Q: The target is a sulfatase-modifying factor enzyme domain-containing protein from Vibrio, possibly just one domain of it.

Target sequence: MEHDKAWNRLSYNSAIKVCSDLDMHLVSNSEWQALVDSKVMVNNQWPLQMPYWGDGQMGLFTNGKVSPLKGNTLLNVVCVGK

Starting nanobody, numbered sequentially: EVQLVESGGGLVQPGGSLRLSCAASGFTISSYSMAWFRQAPGKEREGVSGITSSGGYTYYADSVKGRFTISSDNAKNTVYLQMNSLRPEDTAVYYCARAYIFVGADGFILKADYWGKGTLVTVSS

A model of the two together, with the target as the first chain:
């Protein structure tokens, strides 16, 4: 839990860079669905006021919906490592 | 077959230390993120710590940060949890897991796909 605010409201390309700096990547559609279904984001008080960037330039919506968005859209970021 | 076998649990006094080990087989830990979870009696299982497949990044629940250290040894295909300054509230069964680590601005989330059998840690006077 770092105080770095660079993770909020980032363009798609900036979101990719944040994740790659951690040896991670943006979340896939199936990984997002698993997060939403588990309710762990709610339980950990992650921000849900706007969508997150996903792999393939996808907007990941808090209701589980996934759809393409323009890359200059400013969204929240979540990274995943396997 | 994926197997995770924890060891190193036991009875320890408050302020003491224990080192847990998790021997993995059926996969190489250098290819996956690994994690420790714990479950205290009557409570849900909770994430404790995670380590990326590269070993370059580690994550800790706030309740253990500064006291616990996760590490890995690829040559032994083994993950460790060094637990220092133990408290009675650390009493739990500790589980090793193969996991995904999700990282956001406000913290991290661990999602396990394989679990070990667990090892009991009791912190008591």
């Amino acid at each position: 839990m770092e105080h770095d605010k660079a993770w909020n409201r980032l363009s798609y390309n900036s979101a990719i860079k944040v994740c790659s700096d951690l040896d991670m990547h943006l979340v896939s559609n199936s990984e997002w669905q698993a997060l939403v279904d588990s309710k762990v984001m709610v339980n950990n008080q992650w921000p849900l006021q706007m969508p997150y960037w996903g792999d393939g330039q996808m907007g990941l919506f808090t209701n589980g919906k996934v759809s393409p968005l323009k890359g200059n859209t400013l969204l929240n970021v979540v990274c995943v490592g396997k | 077959e994926v197997q995770l076998v924890e060891s190193g649990g036991g009875l320890v006094q408050p302020g003491g230390s224990l080192r847990l080990s998790c021997a993995a087989s059926g996969f190489t830990i250098s290819s996956y993120s690994m994690a420790w979870f714990r479950q205290a009696p009557g409570k849900e299982r909770e994430g404790v710590s995670g380590i990326t497949s590269s070993g370059g990044y580690t994550y800790y629940a706030d309740s253990v940060k500064g006291r616990f250290t996760i590490s890995s040894d690829n040559a032994k295909n083994t993950v460790y949890l060094q637990m220092n300054s133990l408290r009675p509230e650390d009493t739990a069964v500790y589980y090793c897991a193969r996991a995904y680590i999700f990282v956001g601005a406000d913290g991290f989330i661990l999602k396990a796909d394989y679990w070990g059998k667990g090892t009991l840690v009791t912190v008591s006077s």

A: Every structure and binding outcome here is a computational prediction, not a measurement.

Q: The binder's Gly107, in CDR3, grazes target Trp46. Does binding get worse or better with Gly107→Ile?

A: Worse, by prediction. Isoleucine packs on Trp46, but CDR2 loses contacts with target Asp21 and Met24. A branched side chain here may disturb the binder's fit.

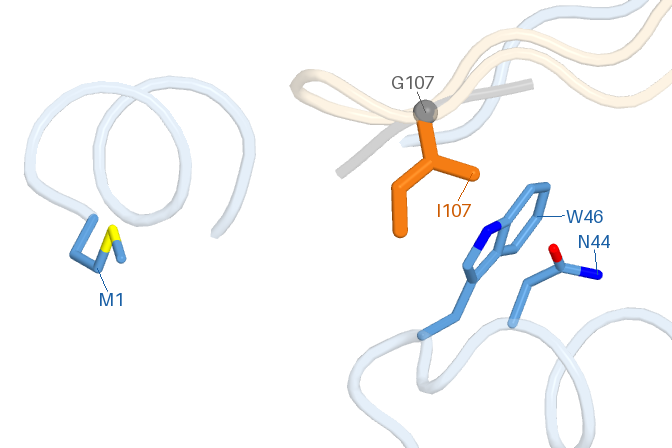
Gly107→Ile near target Asn44 and Trp46, with the old residue gray, the new one orange and the target's residues blue. Throughout, dashed lines are the polar contacts of just the one model drawn; the text goes by what most predictions agree on, which may be fewer bonds.

Q: In CDR3, Phe102 packs on target Val27, Glu31, Leu35, Val78 and Val80, while Gly104 brushes Trp7, Trp46 and Val77. Phe102→Trp with Gly104→Pro would impair recognition. True?

A: True, predicted recognition suffers greatly. No reliable pose emerges, so contacts cannot tell us whether the larger ring or the stiffer backbone is responsible.

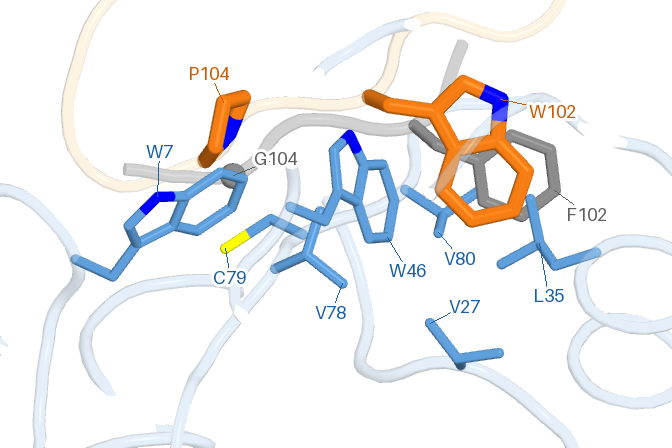
Phe102→Trp and Gly104→Pro with target Trp7, Leu35, Trp46 and Val80.

Q: Tyr32, in CDR1, rests on target Lys82. Is Tyr32→Trp harmful or helpful alongside Phe102→Met, at that largely hydrophobic patch?

A: Very harmful, the predictions suggest. The pose shifts, Trp32 finds no lasting contact, and methionine lies against target Trp46, Tyr52 and Val78. The patch may need a ring, though either mutation could be at fault.

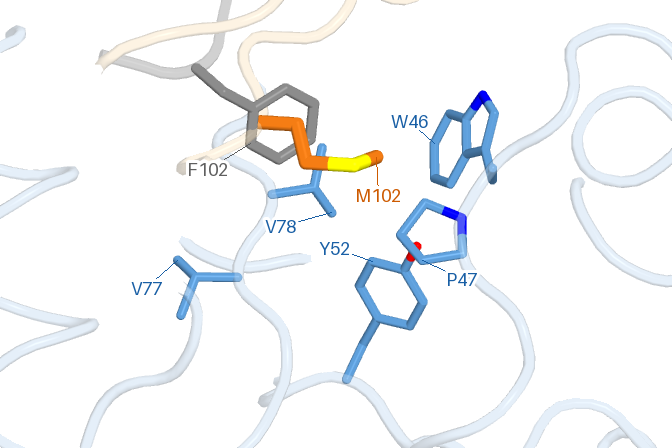
Phe102→Met near target Trp46, Tyr52 and Val78, with the old binder laid onto the new pose.

Q: Tyr59, in CDR2, packs on target Met24. Where does a candidate with Tyr59→Phe and Phe102→Trp stand against the baseline?

A: Far behind in predicted binding. Phe59 keeps its contact, but Trp102 loses target Val27 and Glu31. Tryptophan may be too bulky here, although it is never tried alone.

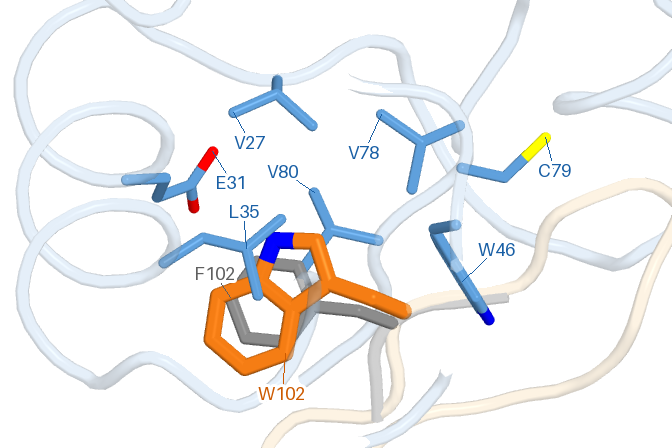
Phe102→Trp among target Val27, Glu31, Leu35 and Val80.

Q: Ser33, in CDR1, hydrogen-bonds to the backbone of target Gly81, and CDR3's Asp106 skims Met1 and Pro47. Should I expect Ser33→Glu with Asp106→Gln to boost binding?

A: No, expect about the same, so the baseline stays. Gln106 packs on target Trp46 and Pro47, while Glu33 touches Gly81 without the hydrogen bond. Gains and losses may cancel.

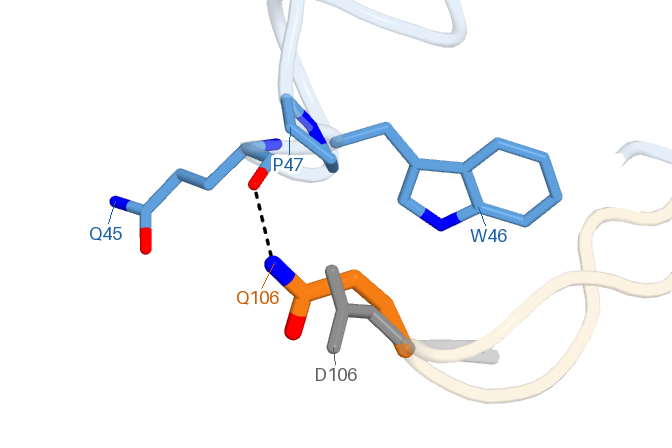
Asp106→Gln beside target Gln45, Trp46 and Pro47.

Q: CDR1's Ser31 grazes target Lys82. CDR3's Val103 packs on Trp7 and Met24 and pairs backbones with Cys79. Is binding worse or better with Ser31→Val and Val103→Ile?

A: Worse, most likely. Val31 remains peripheral, and Ile103 keeps valine's contacts while adding target His3. The contacts do not explain the decline.

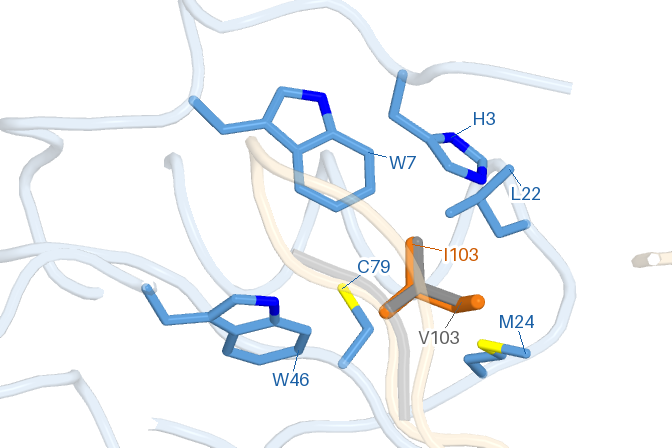
Val103→Ile with target His3, Trp7, Met24 and Cys79.

Q: Lys111, in CDR3, only brushes target Ala34 and Ser38. Lys111→Leu would impair recognition. True?

A: Not true; predicted recognition improves, and this becomes the baseline. Leucine packs on target Ala34 and Leu35, and binder residues 105 and 106 gain backbone hydrogen bonds to target Lys5, though some other contacts go. This nonpolar helix surface probably suits leucine better than a charged chain.

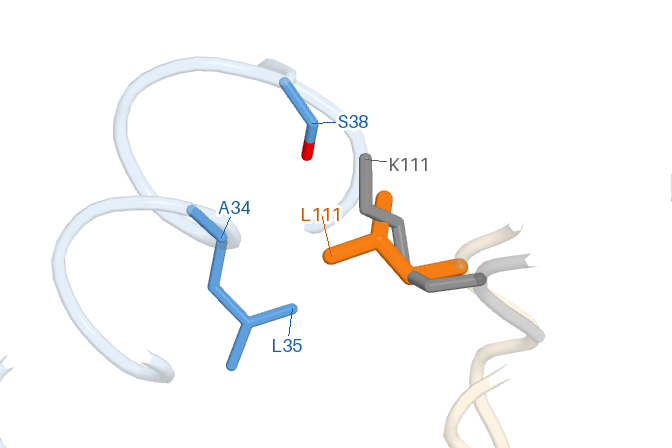
Lys111→Leu beside target Ala34, Leu35 and Ser38.

Q: Val103 now touches target Met24 and Cys79, while Asp106 hydrogen-bonds to His3 and the Lys5 backbone. Is Val103→Ile with Asp106→Ser harmful or helpful?

A: Harmful, apparently. Isoleucine touches more of the target, but Ser106 trades those hydrogen bonds for packing on Trp46. That trade may be costly, though Ile103 is common to both this decline and an earlier one.

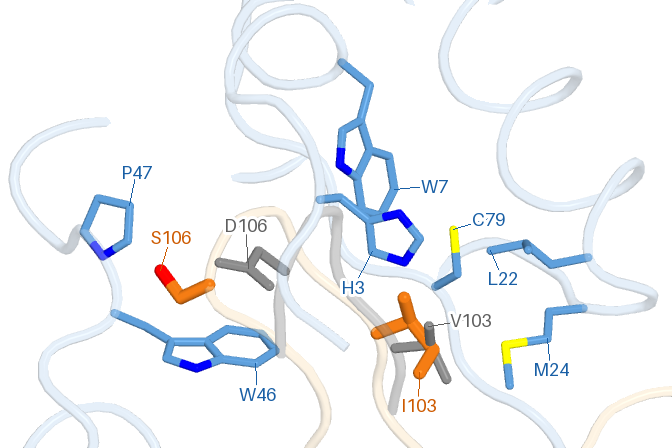
Val103→Ile and Asp106→Ser with target His3, Trp7, Met24 and Trp46.

Q: Tyr32 lies on target Lys82, and CDR3's Ile109 on Leu35, Val40 and Trp46. Where do Tyr32→Phe and Ile109→Asn leave the binder?

A: Far behind the baseline, as modelled. Phe32 hardly reaches Lys82. Asn109 hydrogen-bonds to target Asn44 but loses Leu35 and Trp46. A polar amide probably suits this hydrophobic patch poorly, though both mutations may contribute.

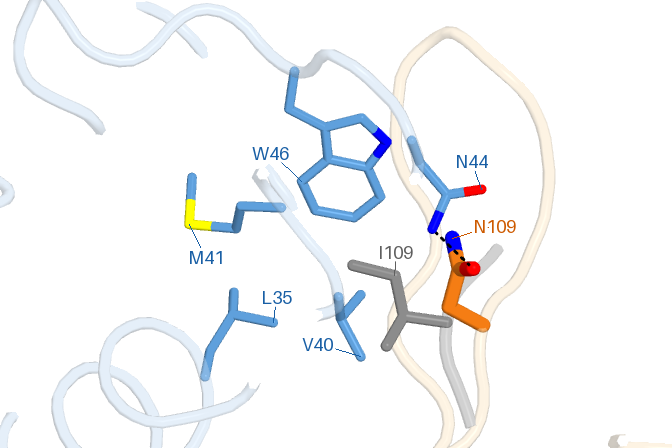
Ile109→Asn among target Leu35, Val40, Asn44 and Trp46.

Q: Tyr59 covers target Met24, and Leu111 covers Ala34 and Leu35. Should I expect a boost from Tyr59→Lys with Leu111→Phe?

A: No, expect a steep decline. Lys59 has no stable partner, and Phe111 rests on target Ser38 instead. Both mutations give up hydrophobic packing, so either could explain it.

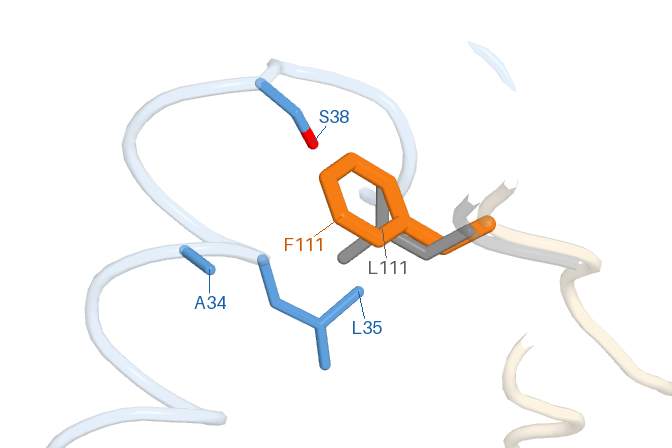
Leu111→Phe near target Ala34, Leu35 and Ser38.

Q: CDR2's Tyr57 packs on target Leu22 and Asp23, while Gly104 lightly touches Trp7, Trp46 and Val78, among others. Does binding get worse or better with Tyr57→Phe and Gly104→Ala?

A: Worse, by prediction. Phe57 keeps only Leu22. Ala104 meets Trp46, but the backbone hydrogen bonds to target Lys5 disappear. A methyl group may add too little to offset these losses.

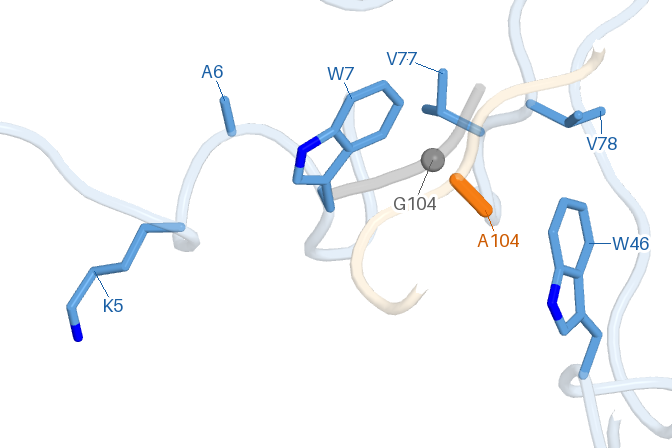
Gly104→Ala with target Lys5, Trp7, Trp46 and Val78.

Q: CDR2's Gly56 has no consistent contact, and Gly104 still only skims the target. Gly56→Arg with Gly104→Phe would impair recognition. True?

A: Not true; predicted recognition improves, and both mutations join the baseline. Arg56 forms a salt bridge with target Asp23, and Phe104 packs on Trp46, Tyr52 and Val78. The Lys5 bonds go here too, but charge pairing and aromatic packing plausibly outweigh them.

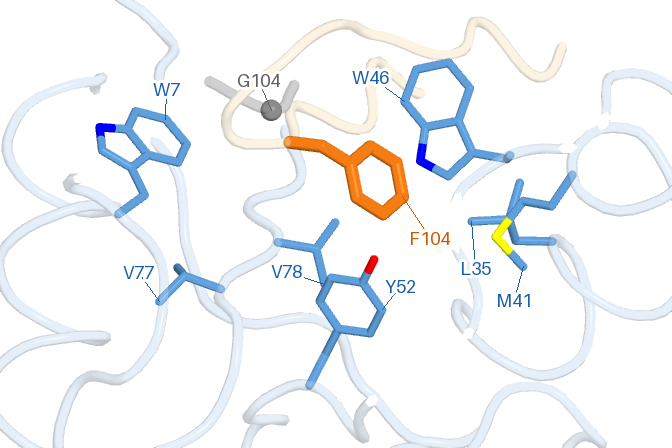
Gly104→Phe among target Trp7, Trp46, Tyr52 and Val78.

Q: Ala105, in CDR3, packs on target Trp7. Is Ala105→Gly harmful or helpful?

A: Harmful, apparently. Glycine scarcely touches Trp7, and the binder's Ile109 loses target Leu35. The methyl group probably supplies packing and steadies the loop.

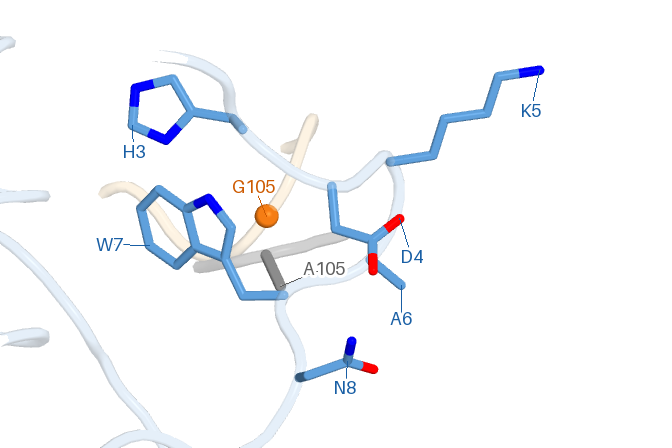
Ala105→Gly near target Asp4, Lys5 and Trp7.

Q: Arg56 pairs with target Asp23. Where does Arg56→Pro stand against the baseline?

A: Behind it, in the predictions. Proline holds no contact, and neighbouring Tyr57 loses its hydrogen bond to target Asp21. This supports a role for the salt bridge, though proline may also distort CDR2.

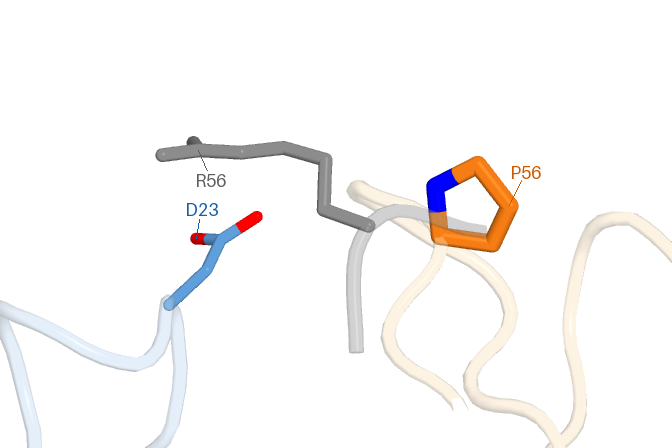
Arg56→Pro beside target Asp23.

Q: CDR2's Ser53 grazes target Lys82, and Leu111 packs on Ala34. Should I expect Ser53→Asp with Leu111→Ala to boost binding?

A: No, expect a large drop. Asp53 forms no salt bridge with Lys82, Ala111 loses its hold, and the binder's Phe102 slips off target Val27 and Glu31. Alanine is probably too short, though aspartate may contribute.

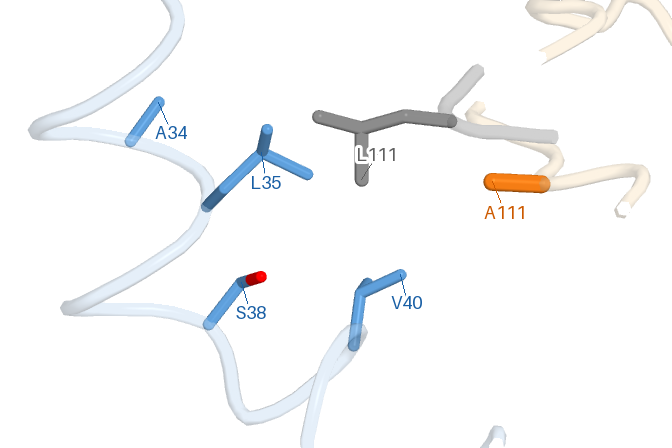
Leu111→Ala near target Ala34, Leu35 and Ser38.

Q: Phe102 sits on target Val27, Glu31, Leu35, Val78 and Val80, and Gly107 brushes Trp46. Is binding worse or better with Phe102→Tyr and Gly107→Ser?

A: Better, most likely, and both are kept. Tyr102 retains those contacts, adds target Trp46 and hydrogen-bonds to the Glu31 backbone. Ser107 packs on Trp46 and hydrogen-bonds to it. Each seems to add a polar bond with little extra bulk, but their effects cannot be separated.

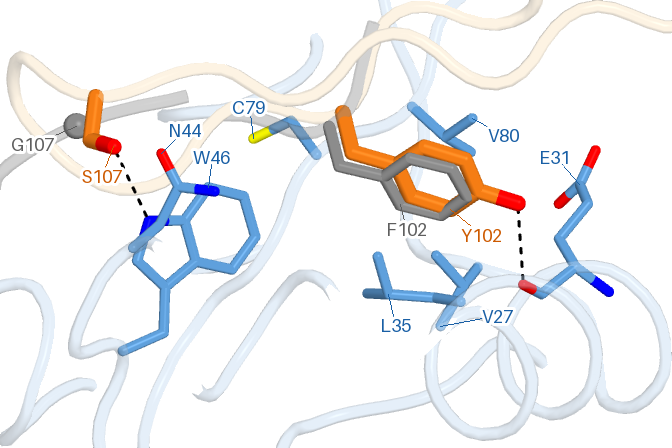
Phe102→Tyr and Gly107→Ser with target Val27, Glu31, Leu35 and Trp46.

Q: Which design is best overall?

A: This last candidate, carrying Gly56→Arg, Phe102→Tyr, Gly104→Phe, Gly107→Ser and Lys111→Leu. It is predicted to bind far better than the start, with a confidently modelled interface.

Final sequence: EVQLVESGGGLVQPGGSLRLSCAASGFTISSYSMAWFRQAPGKEREGVSGITSSGRYTYYADSVKGRFTISSDNAKNTVYLQMNSLRPEDTAVYYCARAYIYVFADSFILLADYWGKGTLVTVSS

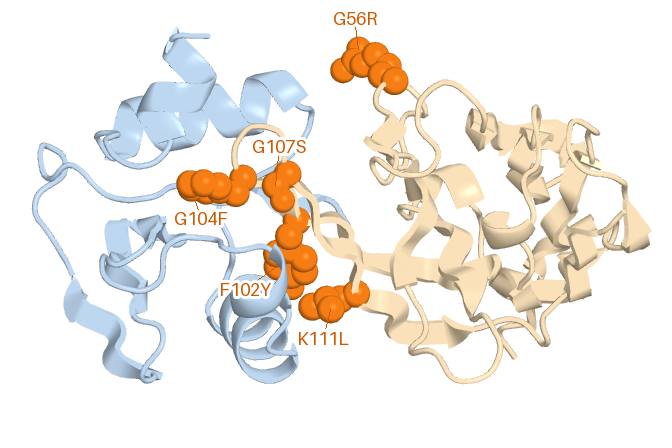
The whole final complex, with the target pale blue, the binder pale orange and the side chains that differ from the start as orange spheres.

Q: What does this target want from a binder?

A: The predictions favor a largely hydrophobic CDR3 whose residues 101 and 103 pair backbones with target Gly81 and Cys79. Position 102 suits a single aromatic ring, with tyrosine reaching the target's Glu31 backbone, and 104 suits phenylalanine against target Trp46 and Tyr52. Valine fits at 103, alanine at 105 and a small polar serine at 107. Isoleucine at 109 and leucine at 111 cover the helix around target Leu35.

Around that core, the favored design places arginine at 56 opposite target Asp23, and tyrosines at 32, 57 and 59 against target Lys82, Leu22 and Met24.

Taken singly, isoleucine at 107, glycine at 105 and proline at 56 are disfavored, and lysine trails leucine at 111. Paired mutations also caution, less conclusively, against tryptophan or methionine at 102, isoleucine at 103, asparagine at 109, and alanine or phenylalanine at 111.